# What D-Ala-D-Ala Dipeptidase Asks of a Minibinder

The target is D-Ala-D-Ala dipeptidase from Betaproteobacteria; the chain shown may be one domain of it.

Target sequence: MREGVVARLEKAQQRLPPGLQLRLYEGYRNPKIQQMLFDGQLRRMKKENPSRDTSWCYAQAAKLASPLRTFEGVQIVPPHSTGGAVDIEIVDNDGMPLDFGMELSDWDVVPPNLCATRFDEITDAAANNRRLLVETLVAEGFVNYPREWWHFSYGDQYWAFSTASVQALYGTVQESIINGGIVPPNLAVQGTLRDKAAQRP

Starting binder sequence: MLAAIVQINGNIYVVTFPANTDSDDVTKEDVKRVLKEQLGIEVPDDQGFLMFDNDTEVFIAVDSDGNFHELPDQPGYPLIRER

Predicted structure:
Amino acid sequence: MREGVVARLEKAQQRLPPGLQLRLYEGYRNPKIQQMLFDGQLRRMKKENPSRDTSWCYAQAAKLASPLRTFEGVQIVPPHSTGGAVDIEIVDNDGMPLDFGMELSDWDVVPPNLCATRFDEITDAAANNRRLLVETLVAEGFVNYPREWWHFSYGDQYWAFSTASVQALYGTVQESIINGGIVPPNLAVQGTLRDKAAQRP
Amino acid sequence: MLAAIVQINGNIYVVTFPANTDSDDVTKEDVKRVLKEQLGIEVPDDQGFLMFDNDTEVFIAVDSDGNFHELPDQPGYPLIRER
Repeated sequence: MREGVVARLEKAQQRLPPGLQLRLYEGYRNPKIQQMLFDGQLRRMKKENPSRDTSWCYAQAAKLASPLRTFEGVQIVPPHSTGGAVDIEIVDNDGMPLDFGMELSDWDVVPPNLCATRFDEITDAAANNRRLLVETLVAEGFVNYPREWWHFSYGDQYWAFSTASVQALYGTVQESIINGGIVPPNLAVQGTLRDKAAQRP
Repeated sequence: MLAAIVQINGNIYVVTFPANTDSDDVTKEDVKRVLKEQLGIEVPDDQGFLMFDNDTEVFIAVDSDGNFHELPDQPGYPLIRER
């Protein structure tokens, strides 16, 4: 994550009631690994579909792993590869996540509406916990993605869009090139975060 | 609300358009004009960009020739796909 994001997360954590901590589910994603995952899917599609052209194989591979460019060469900027996006939740002193109406790790298997921040067919306790998370991070300058209660932006393209800024603070960066600008936070980290680069199907 | 998103030399720029702007009415010249006027940025003639409609959450790629390519099968906010 960017140093500015880490500093803001640490301040946001100080706003939480005693006995609660922010827990990072995912922060910075190395774009080199994302490209490797996509390239692997593209090679598999070509091998399994030798009668299909590359454009078709590219589209199928893109359903399984996001490329850094469209087939036509237009750049796709992954927010997490800027260091400006975080997926985050709240845990108690025992490391148990608060009830948000779903498990964050189930994001790709639950109905998409359940992921939306303001979805109202959840318990009052879950809705209150989502509101606590959002208010805590927004107070430190983050912007919530309304379709994902856990996803927050600072300085990336979604943040710039939401704040009417013509320029994001952060662009895509390679982990090996900018290690001094990507820092671990002083907060709880989800154990599966260390394996995020291997999240391909 | 509709925005154009482009990365040039490691910097991400976001041009937002007035409410109810139809993506079919946006041109590369509109994006180039705004970036030149607001930031003094010269956008290469062959620069592609993405458009994002926040109300439908659809991405459209605008290639170097100005042709539109909707990004199907990436519903929502495709810049957050993690796999």

Every structure here is computed, and every change in binding is a model's estimate of how good each variant's interface looks, not a laboratory measurement.

## I12L and E57D

Under I12L and E57D, the interface with the target was predicted to become stronger, so this design replaced the starting binder as the parent, the best version so far. Position 12 lies on the binder's second strand. Leu12 kept everything Ile12 had: packing against the target's Val77, Gln157, Ala168 and Gly171, and a backbone pairing with Ala168. On the fourth strand, Glu57 had formed a salt bridge with the target's Arg147. Asp57 kept it and added a hydrogen bond to Tyr145, while the backbone of neighboring Asp55 gained one to Arg147. The shorter acid probably suits this polar corner, though the two mutations were not separated.

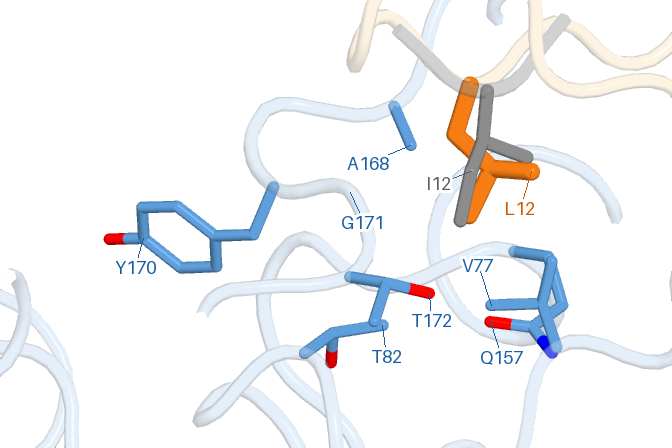
I12L in close-up, with the old side chain in gray, the new one in orange and target residues including Val77, Gln157, Ala168 and Gly171 in blue. The close-ups each come from a single predicted structure, whose polar contacts are dashed; the text goes by what most predictions agree on, which may be fewer bonds.

## M1K, I5F and F52W

M1K, I5F and F52W rendered the binder more potent at binding the target, by prediction, and the triple mutant became the parent. All three residues sit near an aromatic patch on the target. Lys1 still packed on Phe161, as Met1 had. Ile5, on the first strand, had touched Gln157; Phe5 reached Tyr158 as well. Phe52, on the third strand, had touched Tyr158; Trp52 added Phe161. Larger aromatic side chains plausibly cover this patch better, but the gain belongs to the trio.

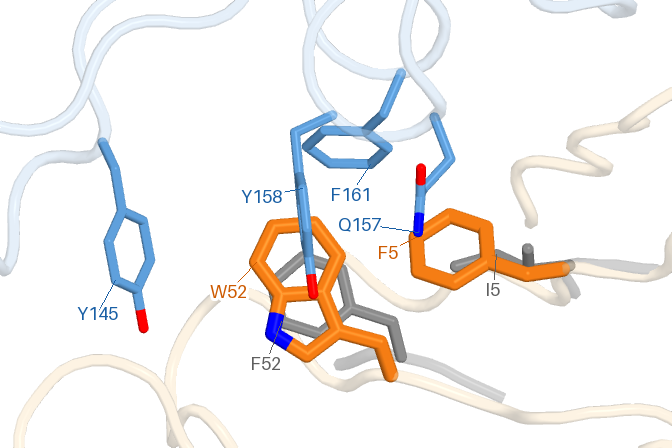
F52W and I5F in close-up, beside the target's Tyr145, Gln157, Tyr158 and Phe161.

## T16I, N54E and L79F

Binding-wise, the variant with T16I, N54E and L79F was predicted to be badly impaired, and the parent stayed as it was. Ile16, on the second strand, kept Thr16's contact with the target's Phe161 and added Ala164. Phe79, in a loop, found Ser66 where Leu79 had no steady partner. Glu54 still touched Phe161, but the loop's backbone hydrogen bond to Arg147 was gone, and the whole binder had shifted. The new contacts do not explain so large a drop; the shift and the lost bond may be part of it.

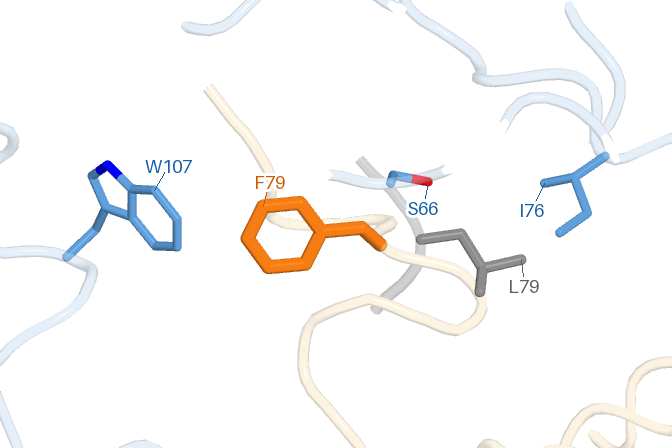
L79F in close-up, near the target's Ser66, Ile76 and Trp107.

## F5I and N54Y

The verdict on F5I with N54Y was destabilizing for binding, as modelled, and the parent was kept. Ile5 held on to the target's Gln157 but lost Tyr158. Tyr54 did the opposite, keeping Phe161 and the backbone bond to Arg147 while adding Pro146. Thr16 let go of Phe161. A likely reason is that isoleucine, smaller and not aromatic, covers the target's Tyr158 less well than phenylalanine, though N54Y may have contributed.

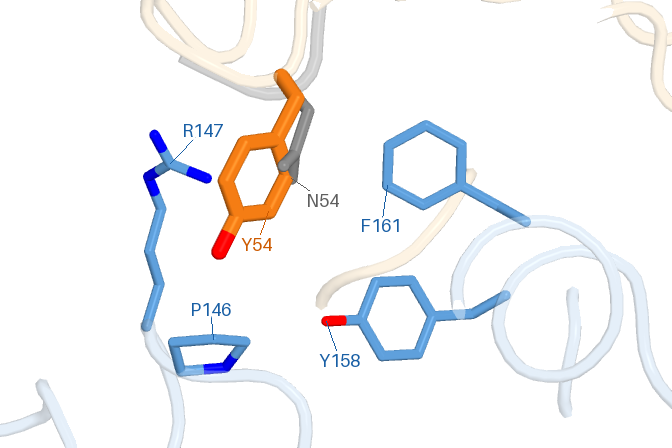
N54Y in close-up, with the target's Pro146, Arg147, Tyr158 and Phe161.

## Q74E, Y77F and R83L

Q74E, Y77F and R83L appeared to have no real effect on predicted binding to the target, and the parent was retained. All three positions are in loops. Gln74 had used its side chain to hydrogen-bond the backbone of the target's Ala62; Glu74 had no steady contact. Residue 77 had none before or after. Arg83, the binder's last residue, had packed on Trp107, while Leu83 only grazed Arg29. These outlying contacts seem to count for little in the prediction.

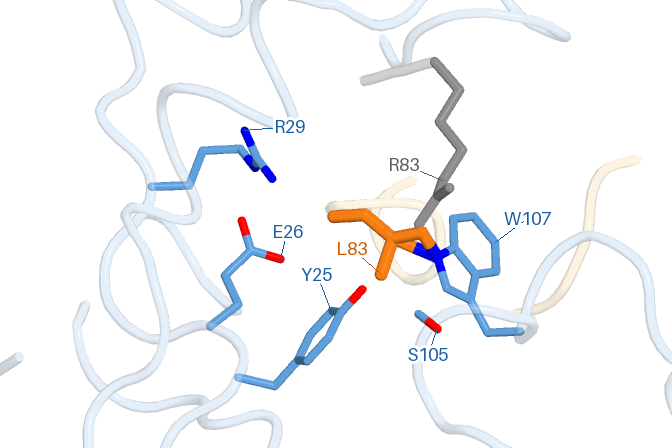
R83L in close-up, near the target's Arg29 and Trp107.

## F49L, H69N and E82F

What was modelled here was F49L, H69N and E82F together, and the trio appeared to impair binding to the target severely; the parent stood. In the parent, Phe49 lightly touched the target's Val74, His69 packed on Glu72, and Glu82 sat close to Glu26, a like charge. Removing that charge might have been expected to help. The variant, however, was not placed on the target with any confidence, so its contacts cannot be read and no single mutation can be blamed.

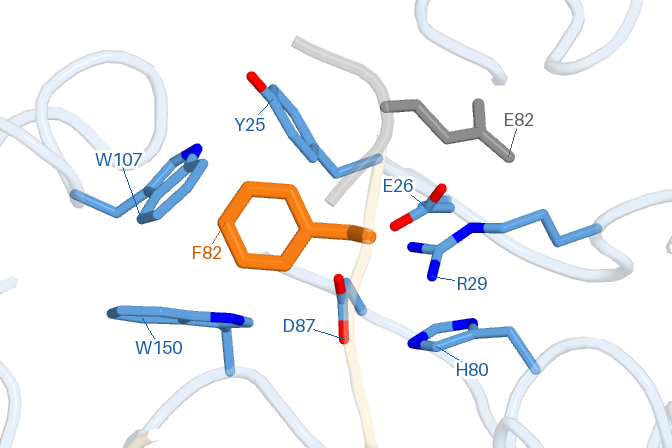
E82F in close-up, laid onto the parent's pose near the target's Glu26, Arg29 and Trp107.

## L12I, L39F and W52F

Under L12I, L39F and W52F, the interface was predicted to become weaker, and the parent was kept. Ile12 repeated Leu12's contacts, and Phe39, on the helix, still packed on the target's Val166. Phe52 kept Phe161 but lost Tyr158. Nearby, Val14 gave up Gln157, Ala160 and Phe161 and leaned on Val166 instead. Phe5 gained Phe161, and Lys1 a hydrogen bond to that residue's backbone. The smaller ring at 52 probably covers less of the aromatic patch, but the trio was tested as one.

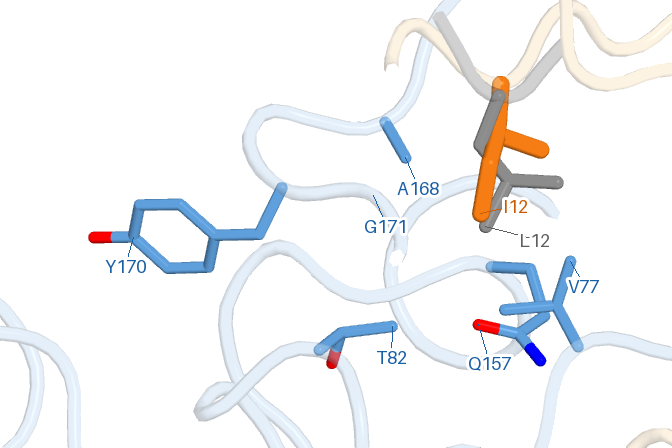
L12I in close-up, with the target's Val77, Gln157, Ala168 and Gly171.

## Y13Q, V14H and L39F

Y13Q, V14H and L39F rendered the binder far less potent at binding the target, by prediction, so the parent remained. Val14 had packed on the target's Gln157, Ala160 and Phe161 and paired backbones with Val166; His14 kept none of this. Gln13 only brushed Val166 where Tyr13 had packed on Gln167, and Phe39 lost Val166. The binder shifted, and a new salt bridge from Asp73 to Arg147 did not make up for it. Histidine is more polar than valine and probably fits this largely nonpolar spot poorly.

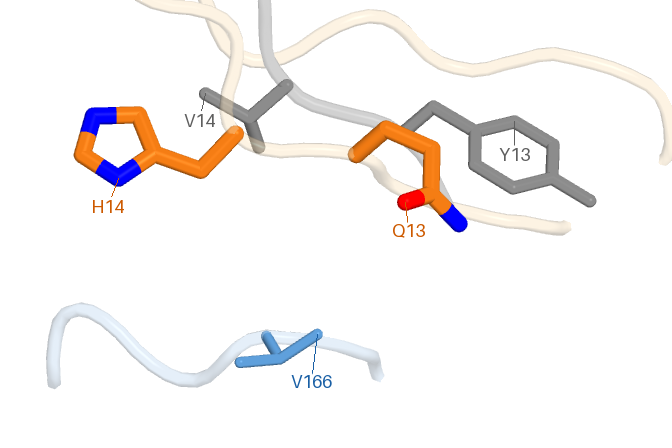
V14H and Y13Q in close-up, beside the target's Val166.

## L12R, D63I and L79Y

Binding-wise, the design with L12R, D63I and L79Y was predicted to be much worse, and the parent was not replaced. Arg12 kept the target's Val77, Gln157 and Gly171 and the backbone pairing, but no longer packed on Ala168. Ile63 touched only Val74, faintly, and Tyr79 gained Pro79. As the binder shifted, Gln7 lost Val77 and its hydrogen bonds to Thr172. A charged arginine is probably costly where leucine had been packed among mostly nonpolar neighbors.

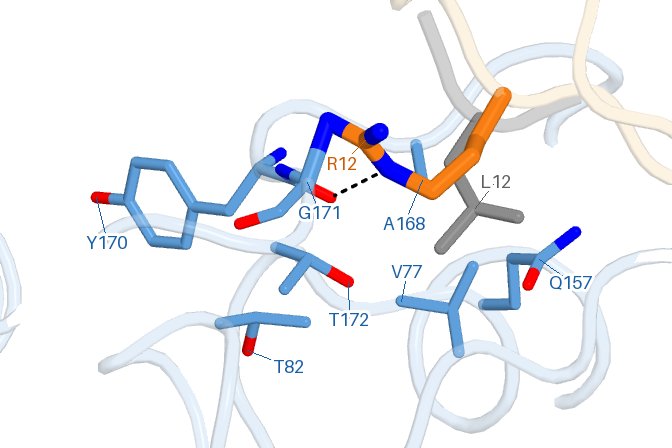
L12R in close-up, with the target's Val77, Gln157, Ala168 and Thr172.

## A61H and P72E

The verdict on A61H with P72E was destabilizing for binding, as computed, and the parent was kept. Ala61, on the fourth strand, had packed on the target's Val74. His61 kept that, added Thr70, and both packed on and hydrogen-bonded to the target's Glu72. In the binder's own position 72, glutamate lost proline's light touch on Ala62 and Lys63. Asp55's backbone bond to Arg147 also disappeared. The richer contacts at 61 do not explain the decline.

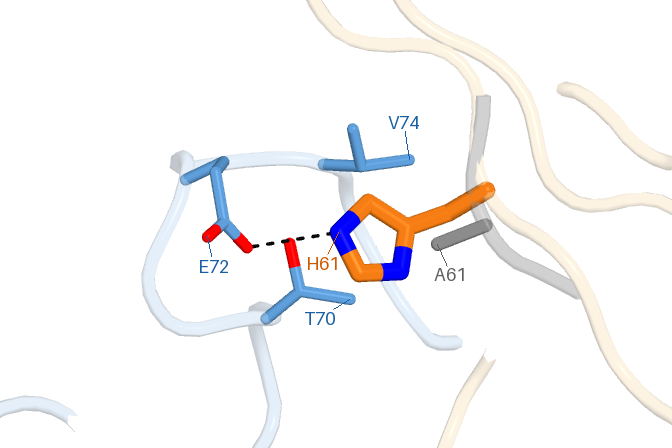
A61H in close-up, with the target's Thr70, Glu72 and Val74.

## L12I and D57E

L12I and D57E appeared to impair predicted binding to the target severely, and the parent stayed. Together they restored the starting binder's residues at both positions. Ile12 again matched Leu12's contacts. Glu57 kept a salt bridge with the target's Arg147 but lost the hydrogen bond to Tyr145. The binder shifted, costing Gln7 its side-chain bond to Thr172 and Val14 its hold on Gln157 and Ala160. Glutamate's extra length may fit less well here, but the pair was not split.

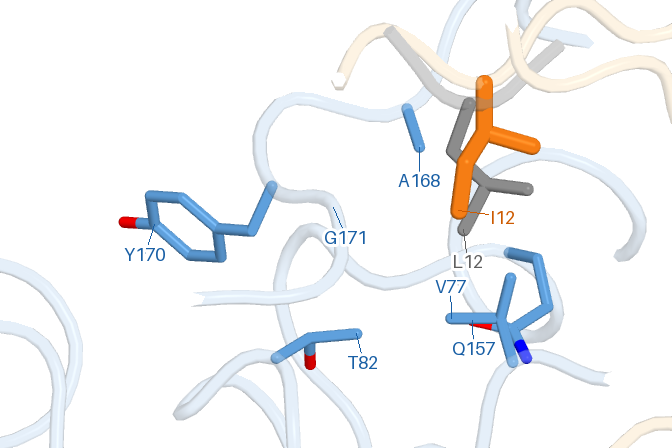
L12I in close-up, with the target's Val77, Gln157, Ala168 and Gly171.

## Y13K, F49V and L79F

What was modelled here was Y13K, F49V and L79F, and it appeared to impair binding to the target by a wide margin; the parent held. Lys13 still packed on the target's Gln167 and even gained a hydrogen bond to it. Val49 kept a faint touch on Val74, and Phe79 reached Gln157. Elsewhere, Leu12 lost Gly171 and Thr16 lost Phe161. These modest losses do not account for the size of the drop.

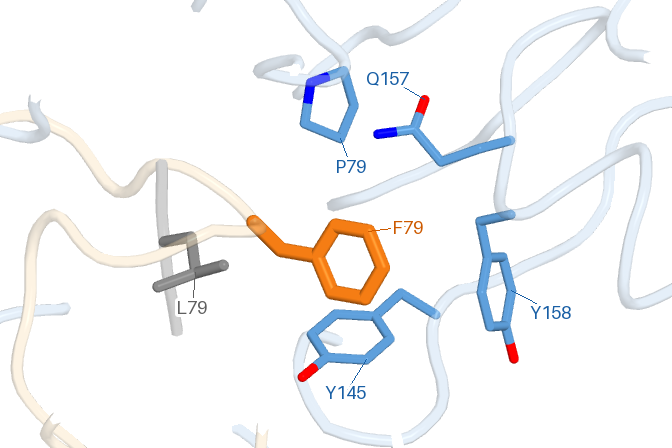
L79F in close-up, near the target's Pro79, Tyr145, Gln157 and Tyr158.

## N11R and Y13R

Under N11R and Y13R, the interface was predicted to become far weaker, and the parent was kept. Both residues lie on the second strand. Asn11 had brushed the target's Gln167 and Tyr13 had packed on it; neither arginine found a steady partner. Gln7 lost its side-chain bond to Thr172, and Leu12 lost Gly171, while Leu50 gained Val74 and Ile76. Swapping an aromatic ring for a charged, flexible chain probably hurt at 13, though N11R came with it.

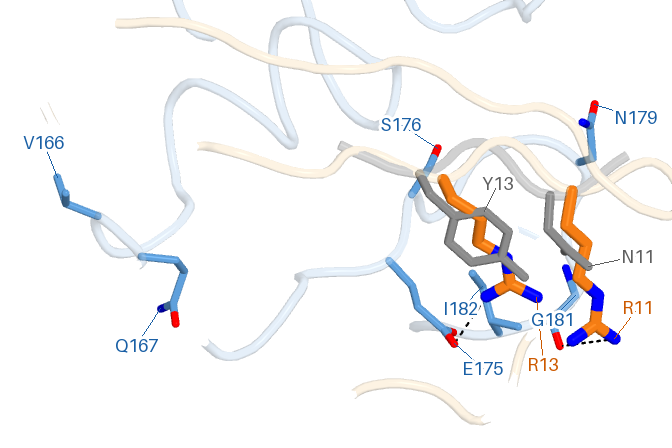
Y13R and N11R in close-up, with target residues including Val166, Gln167 and Glu175.

## V14T, T16M and N54I

V14T, T16M and N54I rendered the binder far less potent at binding the target, according to the prediction, and the parent remained. Thr14 lost all of Val14's packing and its backbone pairing with the target's Val166. Met16 kept Phe161 and gained backbone bonds to Gln190 and Gly191. Ile54 kept Phe161 but not the backbone bond to Arg147, and the binder shifted. Threonine is close to valine in size but more polar, which may be why it suits this spot less.

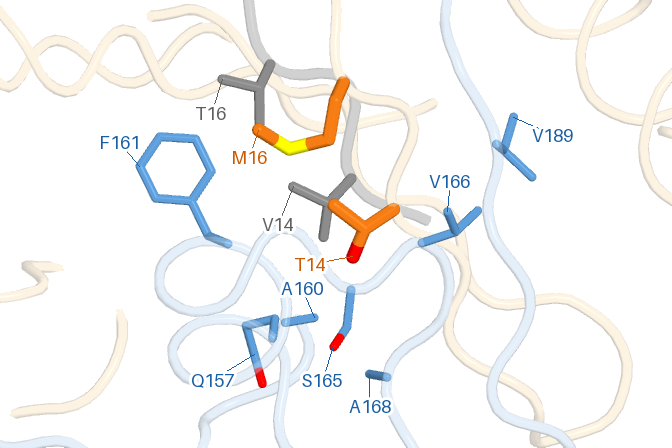
V14T and T16M in close-up, with the target's Gln157, Phe161, Val166 and Val189.

## N11L, F59K and R81K

Binding-wise, the variant with N11L, F59K and R81K was predicted to be greatly impaired, so the parent stayed. Leu11 packed on the target's Pro184. Lys59 lost Phe59's faint touch on Tyr158. Lys81 moved to Glu148, giving up Arg81's packing on Ala65 and its backbone bond to Ser66. The binder shifted, and Val14 lost Phe161. Lysine beside Glu148 is a favorable pairing of charges, so the cost probably lies elsewhere.

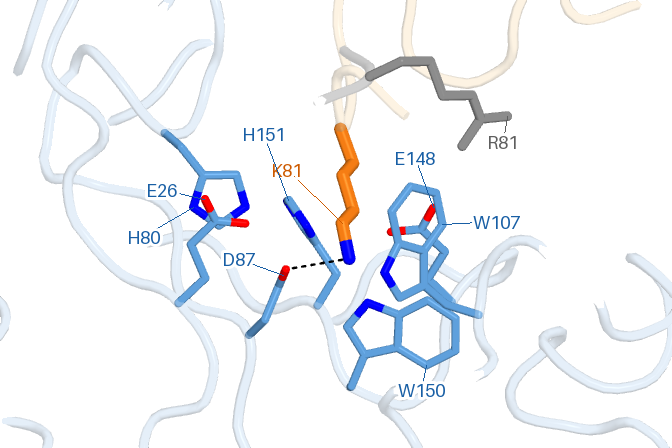
R81K in close-up, near the target's Glu148, Trp107 and His151.

## A61V, D63H and R81V

The verdict on A61V, D63H and R81V was destabilizing for binding, in the model's estimate, and the parent was kept. Val61 added the target's Thr70 to Val74, and His63 packed on Glu72, a residue that His69 then released. Val81 touched Tyr145 but lost Ala65 and the backbone bond to Ser66. Gains and losses look balanced, so the contacts do not settle the cause.

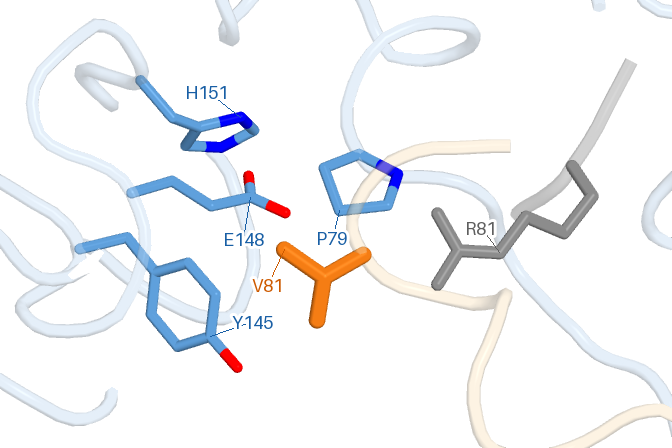
R81V in close-up, with the target's Pro79, Tyr145, Glu148 and His151.

## A3I and Y77H

A3I and Y77H appeared to impair predicted binding to the target, and the parent was not replaced. Ile3, on the first strand, packed on the target's Phe161 just as Ala3 had, and residue 77 again touched nothing steadily. But Lys1 lost Phe161, and Asp55 lost its backbone bond to Arg147. The bulkier isoleucine may have crowded Lys1 off the ring they shared.

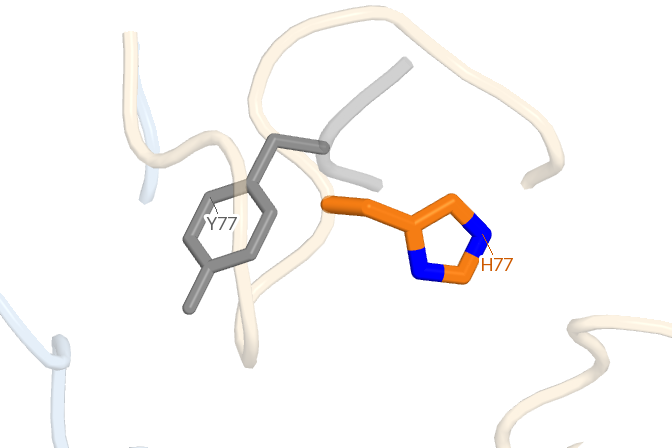
Y77H in close-up, where no target residue lies close enough to be drawn.

## N11Q, L12F and L39R

What was modelled here was N11Q, L12F and L39R, and it appeared to impair binding to the target drastically; the parent stood. The binder settled in a different pose. Phe12 kept the target's Ala168 but lost Val77, Gln157, Gly171 and the backbone pairing. Arg39 lost Val166, and Gln11 merely brushed Gln167, as Asn11 had. Phenylalanine is probably too bulky for leucine's place, though L39R may share the blame.

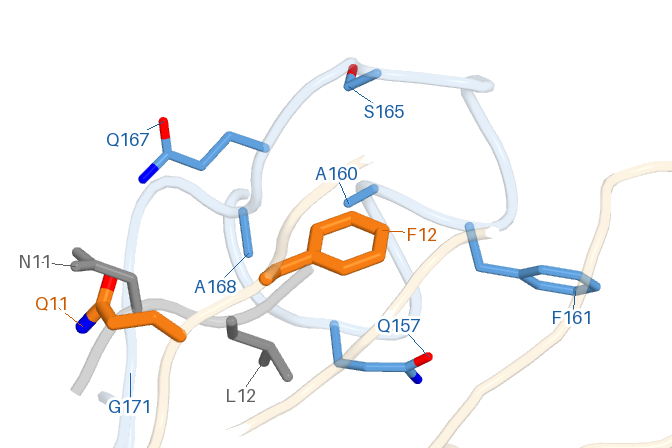
L12F and N11Q in close-up, with the target's Ala160, Gln167, Ala168 and Gly171.

## The best design

The best design was the parent set by M1K, I5F and F52W, which also carried I12L and E57D. Its binding was predicted to be far better than the starting binder's.

Final binder sequence: KLAAFVQINGNLYVVTFPANTDSDDVTKEDVKRVLKEQLGIEVPDDQGFLMWDNDTDVFIAVDSDGNFHELPDQPGYPLIRER

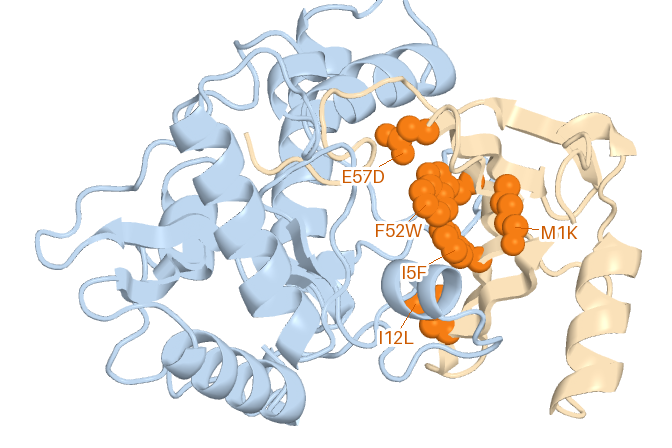
The whole final complex, with the target in pale blue, the binder in pale orange and the side chains that differ from the start as orange spheres.

## What this target wants from a binder

The predictions favored a nonpolar second strand at the center. Position 12 did best as leucine: arginine and phenylalanine came with large losses, and isoleucine fell short twice despite equal contacts, always alongside other mutations. Position 14 wanted valine, since histidine and threonine both lost its packing and backbone pairing. Tyrosine was favored at 13, where glutamine, lysine and arginine all appeared in much weaker designs.

Around the target's Tyr158 and Phe161, broad aromatic side chains were favored: phenylalanine at 5 and tryptophan at 52. Near Arg147 and Tyr145, aspartate at 57 looked better than glutamate, and the backbone bonds from 54 and 55 to Arg147 seem worth protecting.

Leucine at 39, alanine at 61 and arginine at 81 were never improved upon, though each was changed only in company. The loop positions 74, 77 and 83 tolerated the one set of mutations that changed them together. What to avoid, as far as the predictions go, is charge or extra polarity in the central strand, and trusting added contacts alone: several designs gained them and were still predicted to bind worse.